# Interface changes in a minibinder against a Bacilli phosphotyrosine protein phosphatase I domain-containing protein

Target sequence: MRHILFVCTGNTCRSPMAAAILKNKALEGIEVKSAGIFATNGSDASEHAKQVLENNQISCSHRSQPLTGAEVDWADLILTMTGSHKSVIQQHFPQAVEKVFTLKEFSGSGAFDLDVIDPFGGSMMEYEETFRELQQLIDKVIGKINE

Starting binder sequence: SRREELLEYFREYLDDEEFEEFKEFFEKYIGNEELAEVFFRIIADDGDGPEQPRRMFDQMKIFFER

Predicted complex (target, then binder):
Amino acid sequence: MRHILFVCTGNTCRSPMAAAILKNKALEGIEVKSAGIFATNGSDASEHAKQVLENNQISCSHRSQPLTGAEVDWADLILTMTGSHKSVIQQHFPQAVEKVFTLKEFSGSGAFDLDVIDPFGGSMMEYEETFRELQQLIDKVIGKINE
Amino acid sequence: SRREELLEYFREYLDDEEFEEFKEFFEKYIGNEELAEVFFRIIADDGDGPEQPRRMFDQMKIFFER
């Protein structure tokens, strides 16, 4: 069983969408969670995130949670939306250094831009663009974890 | 410096008593410019975290203490 944890700031936009996308693949031996650096406990995903997932026939049952040592320890792989998320996790949870990557870096998407930009406060179009980016990145992640 | 900028951000929104509490926390956990830079970027760049500085301070305490 491989435990995969997606991390963003609030755990209401990017990481819930990423987690839902990977969960929807229904891969054997994969469990998926998400958390946020500055997340409250129990918040719903944003309405635009839920709508984008629904438009793509992906179910979403999400309640936000803060990133704690318990979730860090649960994870076999931690995939962050930004380099800043990666850096703060590495500095506060040094035991996680070998298992934390940005999503873009782990997927091998390129050297120029390591961040998935937060669509919060944006239009449905911005959320759809973020969703498409996450889809492509997660497809590459699946290829790597199957090697 | 990023440490000074982060302190000034919270000074504008916390009352005197709350800010003294924050300063003690800040000295304990934000011990270098590199970590201050990272937190400043998260606060400045991401909108899906807490909007109110006191709520953000509460979440920082959870992150560092749990």
């Amino acid at each position: 069983m491989r435990h995969i944890l997606f991390v963003c700031t609030g755990n209401t936009c990017r990481s819930p969408m990423a987690a839902a996308i990977l969960k929807n693949k229904a891969l054997e031996g994969i469990e998926v969670k998400s958390a946020g650096i500055f997340a409250t406990n129990g918040s719903d995903a944003s309405e635009h995130a839920k709508q984008v997932l629904e438009n793509n026939q992906i179910s979403c049952s999400h309640r936000s949670q803060p990133l704690t040592g318990a979730e860090v320890d649960w994870a076999d792989l931690i995939l962050t939306m930004t380099g800043s998320h990666k850096s703060v996790i590495q500095q506060h949870f040094p035991q996680a250094v070998e298992k934390v990557f940005t999503l873009k870096e782990f997927s091998g998407s390129g050297a120029f831009d390591l961040d998935v930009i937060d669509p919060f406060g944006g239009s449905m179009m911005e959320y759809e663009e973020t969703f498409r980016e996450l889809q492509q990145l997660i497809d590459k992640v699946i290829g790597k974890i199957n090697e | 410096s990023r440490r000074e900028e982060l302190l000034e951000y919270f000074r504008e929104y916390l009352d005197d008593e709350e800010f003294e509490e924050f300063k003690e926390f800040f000295e304990k956990y934000i011990g270098n410019e590199e970590l201050a830079e990272v937190f400043f970027r998260i606060i400045a760049d991401d909108g899906d975290g807490p909007e109110q500085p006191r709520r953000m301070f509460d979440q920082m305490k959870i992150f560092f203490e749990r």

All structures and outcomes described here were computed, and none was measured.

## The binder's acidic loop and helix 4

Carrying E51→R + R55→E, the complex was predicted to be more stable than with the starting binder, the first reference. In the binder's loop, R51 packed against target F120, which the glutamate had only grazed, while E55 in helix 4 came just within reach of target T40. Binder D48 gained hydrogen bonds to target N11 and T12, and binder M56 left target F38. The changes were not separated, and both entered the new reference.

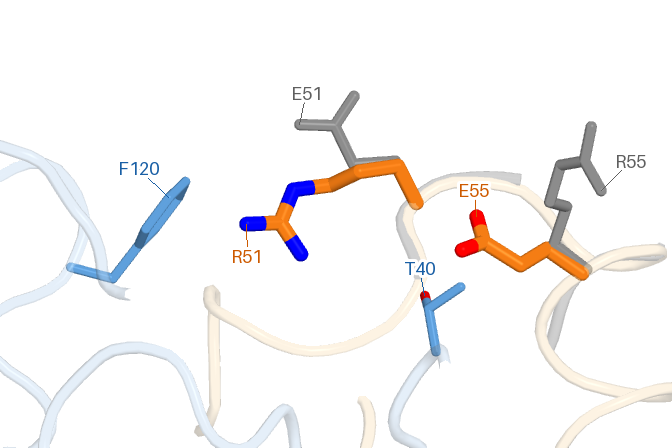
E51→R + R55→E near target T40 and F120, with old side chains gray, new ones orange and target residues blue. In every panel, a dashed line is a polar contact in that particular model; a bond that most other predictions lack is treated as absent in the text.

If tested, G49→M + F63→Y would be expected to fall far behind the reference. Binder G49 had lain close to target T9, G10 and F38, and binder F63 had nestled among target I37, V88, H92 and F93. The variant could not be placed reliably on the target, so crowding at either site remained a conjecture.

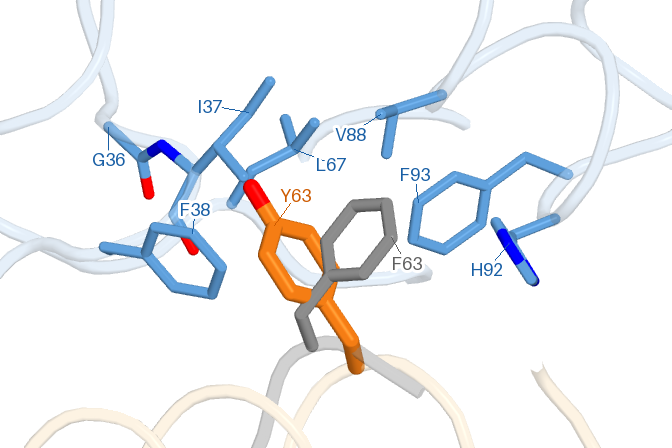
F63→Y among target I37, V88, H92 and F93.

D45→T + F63→L + F64→Y was predicted to reduce affinity. Binder L63 kept target H92 and F93 but no longer reached I37 or V88, suggesting that leucine underfilled this hydrophobic pocket. Binder position 64 lost its backbone hydrogen bond to target H92, and binder D48 lost its bonds to target N11 and T12. Position 45 only skimmed target D118 with either side chain.

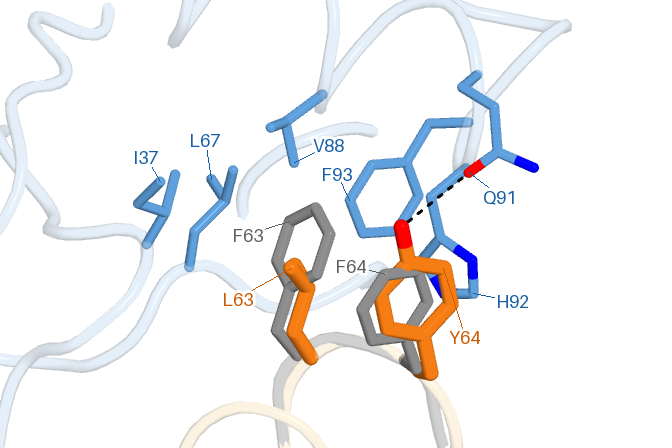
F63→L + F64→Y beside target I37, V88, H92 and F93.

The computed effect of D46→A + F63→Y on binding was strongly unfavorable. Binder D46 had formed hydrogen bonds with target T9 and H85 and a salt bridge with target R14, none of which an alanine side chain can make. No dependable model of the complex emerged, leaving the part played by each change unresolved.

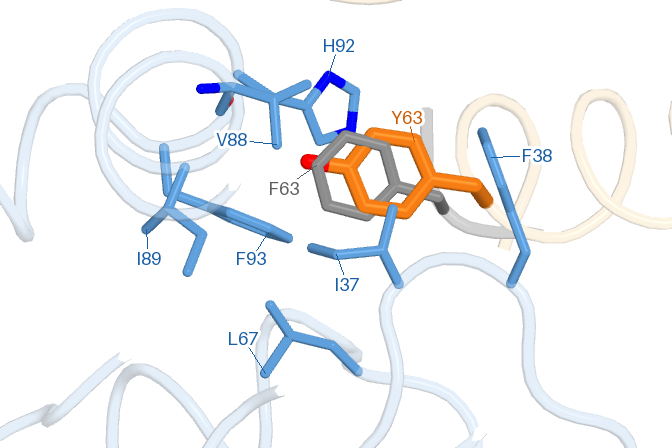
F63→Y with target I37, F38, V88, H92 and F93.

## Helix 3 and the binder's C-terminal contacts

According to the structural model, V38→A increased binding. The smaller side chain in binder helix 3 stayed against target S84 and gave up S87. Nearby, binder N32 gained a hydrogen bond to target Q91, binder E34 packed against the same residue, and binder L35 met target V88. Removing the branched valine probably let this end of the helix settle closer. Binder D48 lost its bonds to target N11 and T12, which therefore seemed dispensable. This variant became the reference.

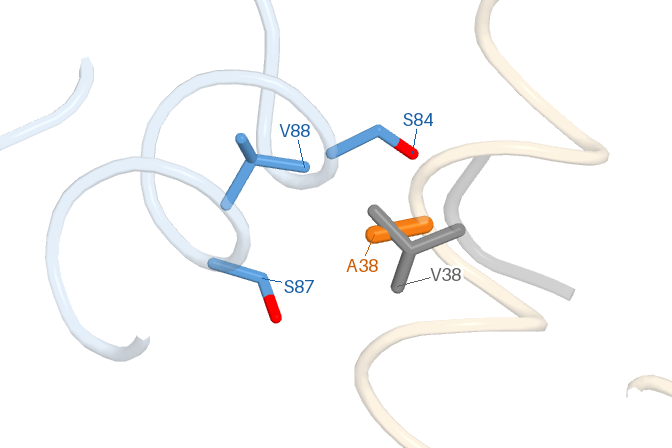
V38→A facing target S84, S87 and V88.

The predicted outcome of F39→T + R66→Q was a gain in binding. Binder T39 kept contact with target F38 but released V88, which binder I42 now reached, while binder F63 and F64 both gained contact with target F38. At the binder's C terminus, arginine had simply rested against target T68. Glutamine kept that contact and added hydrogen bonds to the backbone of target L67 and G69, plus one from its own backbone to target H92. Either the repacking or the new bonds could have helped, and both changes were carried forward.

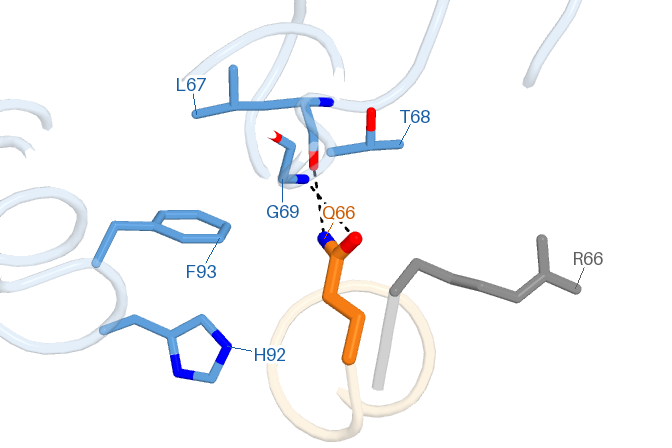
R66→Q beside target L67, T68, G69 and H92.

With L35→N, the modelled complex appeared less stable than the reference. Binder L35 had spanned target V88 and Q91, whereas asparagine reached only Q91. A polar amide was probably a poor cover for the valine, and a new contact between binder F64 and target V88 did not compensate.

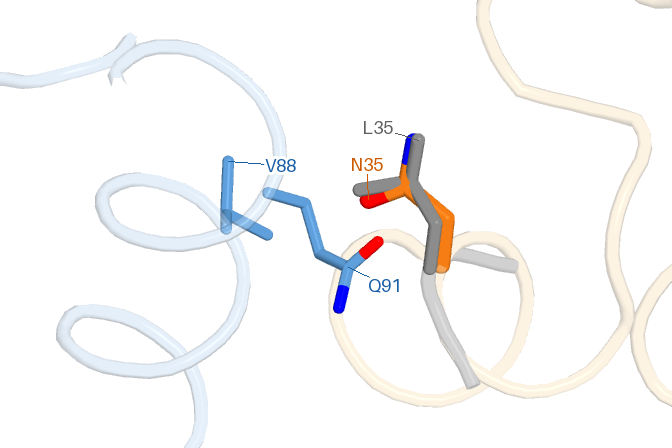
L35→N opposite target V88 and Q91.

In a test, N32→Y + L35→W would be expected to trail the reference. Tyrosine forfeited the hydrogen bond from binder N32 to target Q91 and found no lasting partner. Tryptophan touched target Q91 but missed V88, as asparagine had, so hydrophobic bulk alone seemed insufficient at position 35. Binder T39 also lost contact with target F38.

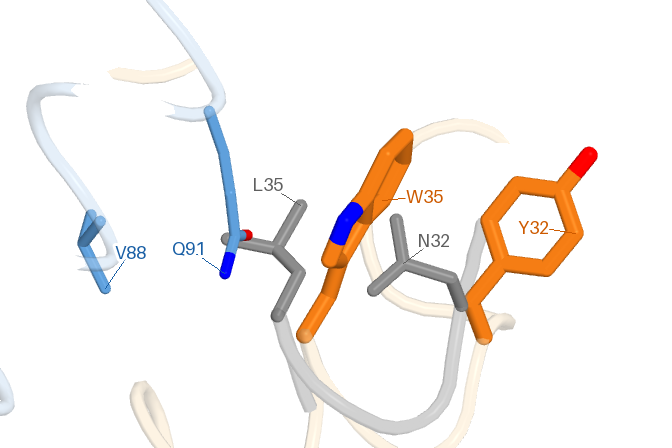
N32→Y + L35→W near target V88 and Q91.

D46→L + Q66→V was predicted to reduce affinity sharply. Binder L46 lost the aspartate's bonds to target T9, R14 and H85, and binder V66 lost all the terminal hydrogen bonds. Target R14 paired with binder D45 instead of D48, and binder R51 came away from target F120. Nonpolar side chains had replaced polar bonding at two separate sites, so the cost could not be assigned to either.

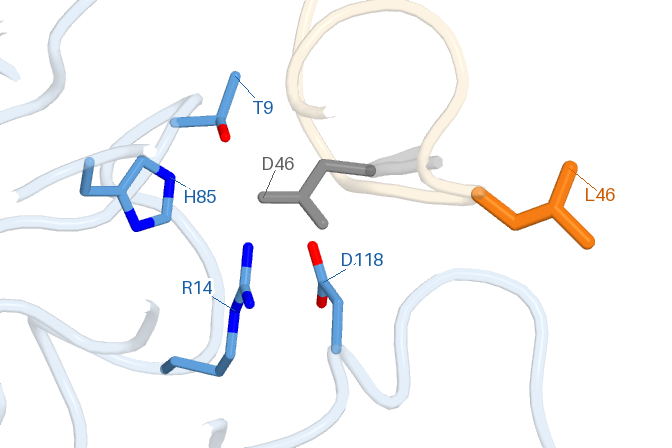
D46→L among target T9, R14, H85 and D118.

For E34→M + L35→M + P50→L, the computed effect on binding was unfavorable. Binder M35 preserved the contacts with target V88 and Q91 and added a backbone hydrogen bond to the latter, while M34 stayed peripheral. However, binder L50 lost the proline's contact with target F38, binder N32 its bond to target Q91, and binder D46 its bonds to target T9 and R14. Removing the rigid proline may have loosened the loop.

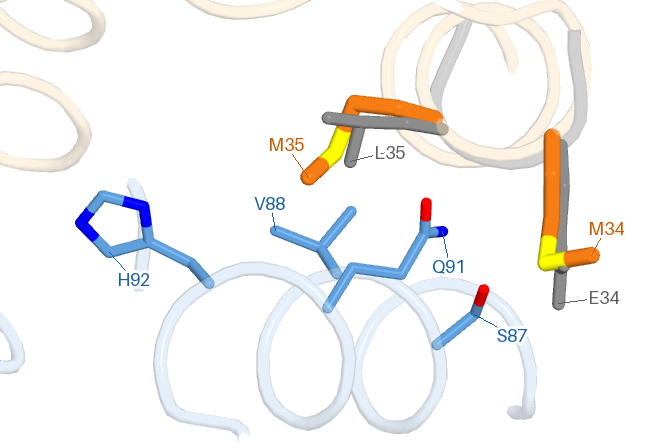
E34→M + L35→M alongside target S87, V88 and Q91.

In the model, Y13→N + E34→K + Q59→N strengthened binding. In binder helix 4, Q59 had lain against target F38 and A39. The shorter asparagine still packed against target F38 and formed hydrogen bonds to its backbone and to target T40, suggesting a better-placed amide. Binder K34 made fuller contact with target Q91 than glutamate had, and position 13 in helix 1 stayed outside the interface. All three changes entered the reference, their separate contributions unknown.

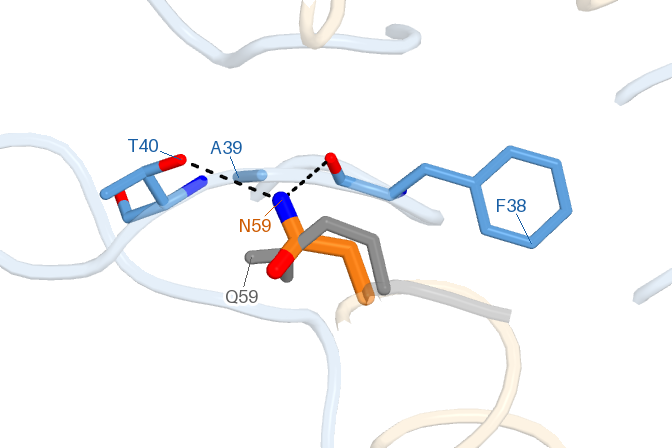
Q59→N next to target F38, A39 and T40.

## Binder loop positions 46–50 and the supporting helices

The predicted outcome of D46→A was no real change in binding, and the reference was kept. Alanine gave up the bonds to target T9, R14 and H85. Binder D48 also lost its salt bridge to target R14 but gained hydrogen bonds to target N11 and T12, a rearrangement that may have compensated. Loss of the aspartate alone thus seemed unlikely to explain the large earlier losses, although those arose from different references.

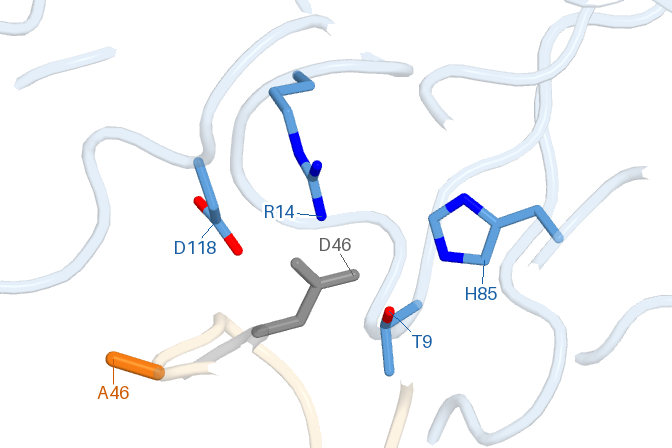
D46→A with target T9, R14, H85 and D118.

Carrying G47→Y + P50→L, the complex was predicted to be less stable than the reference. Binder Y47 kept the backbone hydrogen bond to target D118 and leaned on target F120, which binder D48 no longer contacted. Binder L50 still reached target F38, but binder N59 lost its bond to target T40. The glycine and proline may have mattered chiefly for the loop's shape.

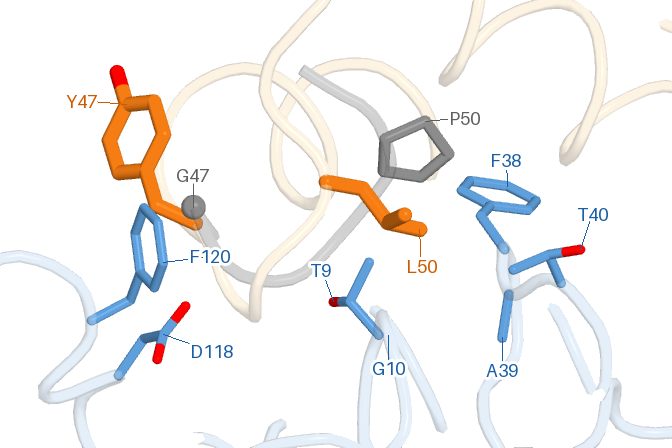
G47→Y + P50→L near target F38, T40, D118 and F120.

If tested, D48→R + F63→Y would be expected to come out behind the reference. Binder D48 had sat against target T9 and C13, bonding to the G10 backbone and pairing with R14. Arginine, presumably ill suited to a site that accepts an anion, paired with target E126 instead, and binder P50 left target F38. Binder Y63 retained its pocket contacts and added a hydrogen bond to the backbone of target V88. Tyrosine could therefore fit in this background, although no variant containing it was favored.

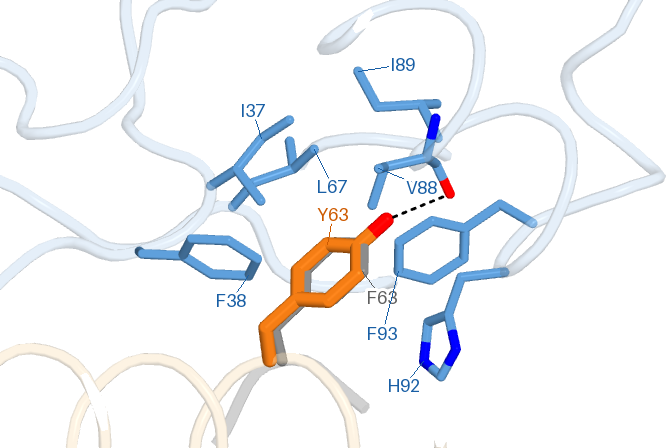
F63→Y surrounded by target I37, F38, V88, H92 and F93.

G47→D + F64→Q was predicted to lower affinity greatly. Binder F64 had covered target F38, V88 and H92, whereas glutamine only brushed H92, and nearby binder Q66 lost its bonds to target L67 and H92. Binder D47 kept the backbone bond to target D118 and gained contact with target F120. Lost aromatic packing was a plausible cause, although another negative charge near target D118 may have contributed.

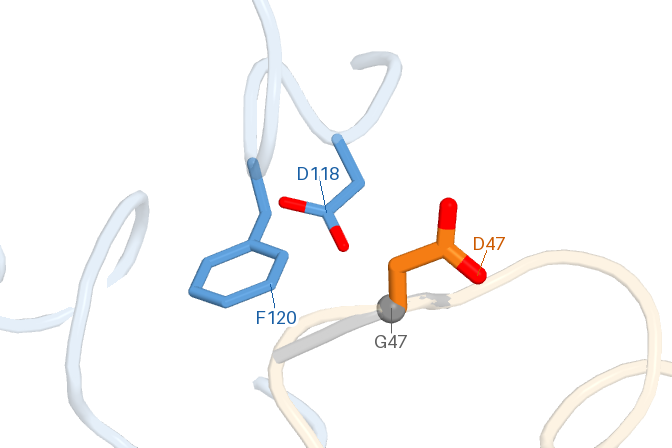
G47→D beside target D118 and F120.

The computed effect of D16→P + E27→A on binding was essentially null. Both positions lay in binder helix 2 and made no persistent contact with the target before or after. Neither change was retained.

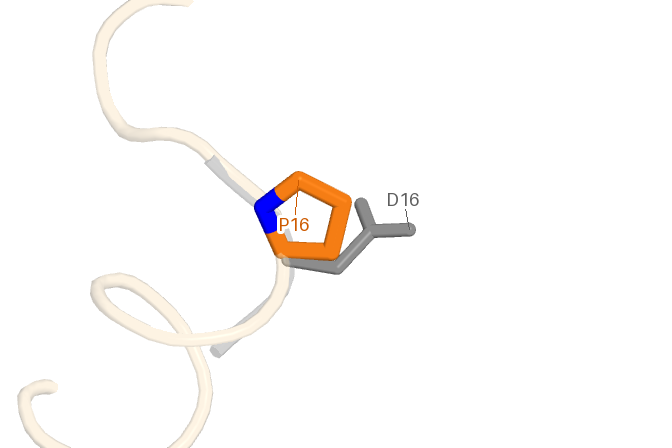
D16→P, with no target residue near enough to be drawn.

According to the model, D48→S + F64→Y decreased binding. Short and uncharged, binder S48 lost the salt bridge to target R14 and the hydrogen bond to target G10. Binder Y64 held on to target F38 but not V88 or H92, perhaps because its hydroxyl fitted this patch poorly. The hydrogen bonds from binder N32 to target Q91 and from binder N59 to target T40 also disappeared.

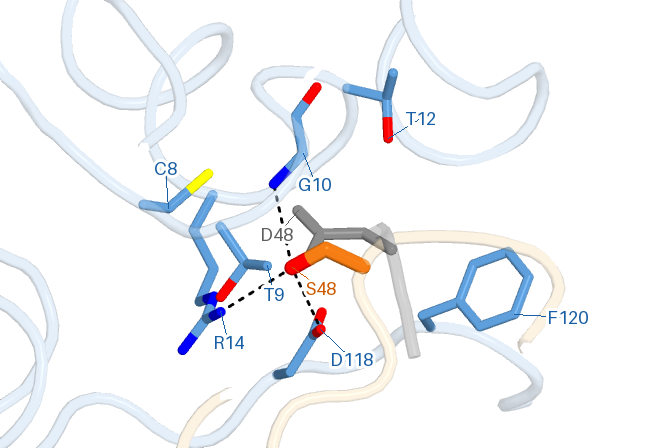
D48→S among target T9, G10, R14, D118 and F120.

The predicted outcome of T39→S + D48→Y was a loss of binding. Binder S39, lacking threonine's methyl group, only grazed target F38. Binder Y48 made no sustained contact, and binder D46, P50 and N59 each lost an interaction. As with arginine and serine, the result was consistent with a preference for a small, negatively charged side chain at position 48.

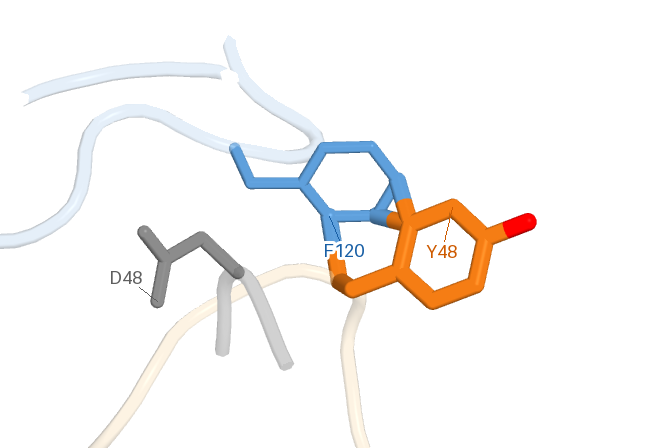
D48→Y near target F120, with the old binder laid onto the new pose.

With F19→Y + R41→D + I43→V, the modelled complex appeared less stable than the reference. In binder helix 3, D41 gained a hydrogen bond to target S84 and V43 packed against target F38, while Y19 in helix 2 stayed clear of the target. Binder D48 exchanged contact with target T9 for bonds to T12, and binder K34 left target Q91. These mixed contacts did not explain the outcome.

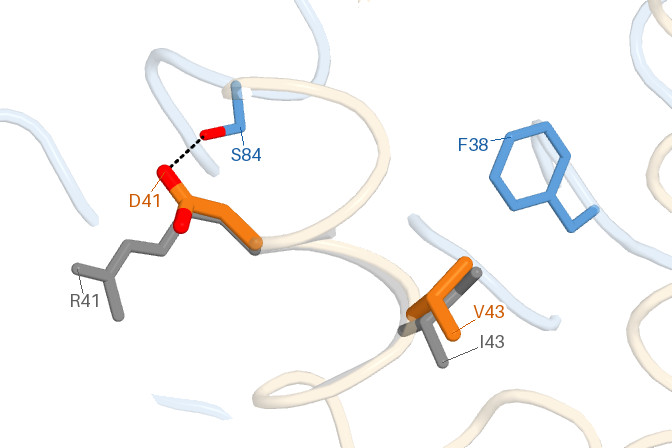
R41→D + I43→V near target F38 and S84.

## The interface as a whole

The best design combined Y13→N + E34→K + V38→A + F39→T + E51→R + R55→E + Q59→N + R66→Q and was predicted to bind far better than the starting binder.

Final binder sequence: SRREELLEYFRENLDDEEFEEFKEFFEKYIGNEKLAEATFRIIADDGDGPRQPREMFDNMKIFFEQ

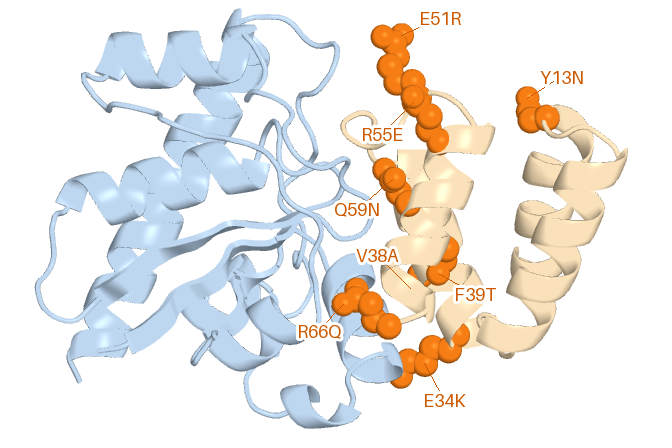
The final complex, with the target pale blue, the binder pale orange and side chains that differ from the start as orange spheres.

The predictions favored a hydrophobic surface over target F38, V88, H92 and F93, built from binder L35, I42, M56, M60, F63 and F64. Alanine was preferred to valine at binder position 38, the only gain traced to a single change. Around this surface, the favored design placed neutral amides where they could form hydrogen bonds: binder N32 at target Q91, N59 at target F38 and T40, and Q66 at the backbone of target L67 and G69. Binder K34, T39 and R51 also belonged to improved variants, though never alone.

In the binder's loop, the predictions favored aspartate at position 48, facing target G10 and R14, with G47, G49 and P50 retained. Binder D46, despite its polar bonds, tolerated alanine. They disfavored variants that replaced binder L35, D48, F63 or F64, the loop's glycines or its proline, or that made positions 46 and 66 both hydrophobic. Apart from L35→N, these cautions rested on combined changes and remained inferences for any single position.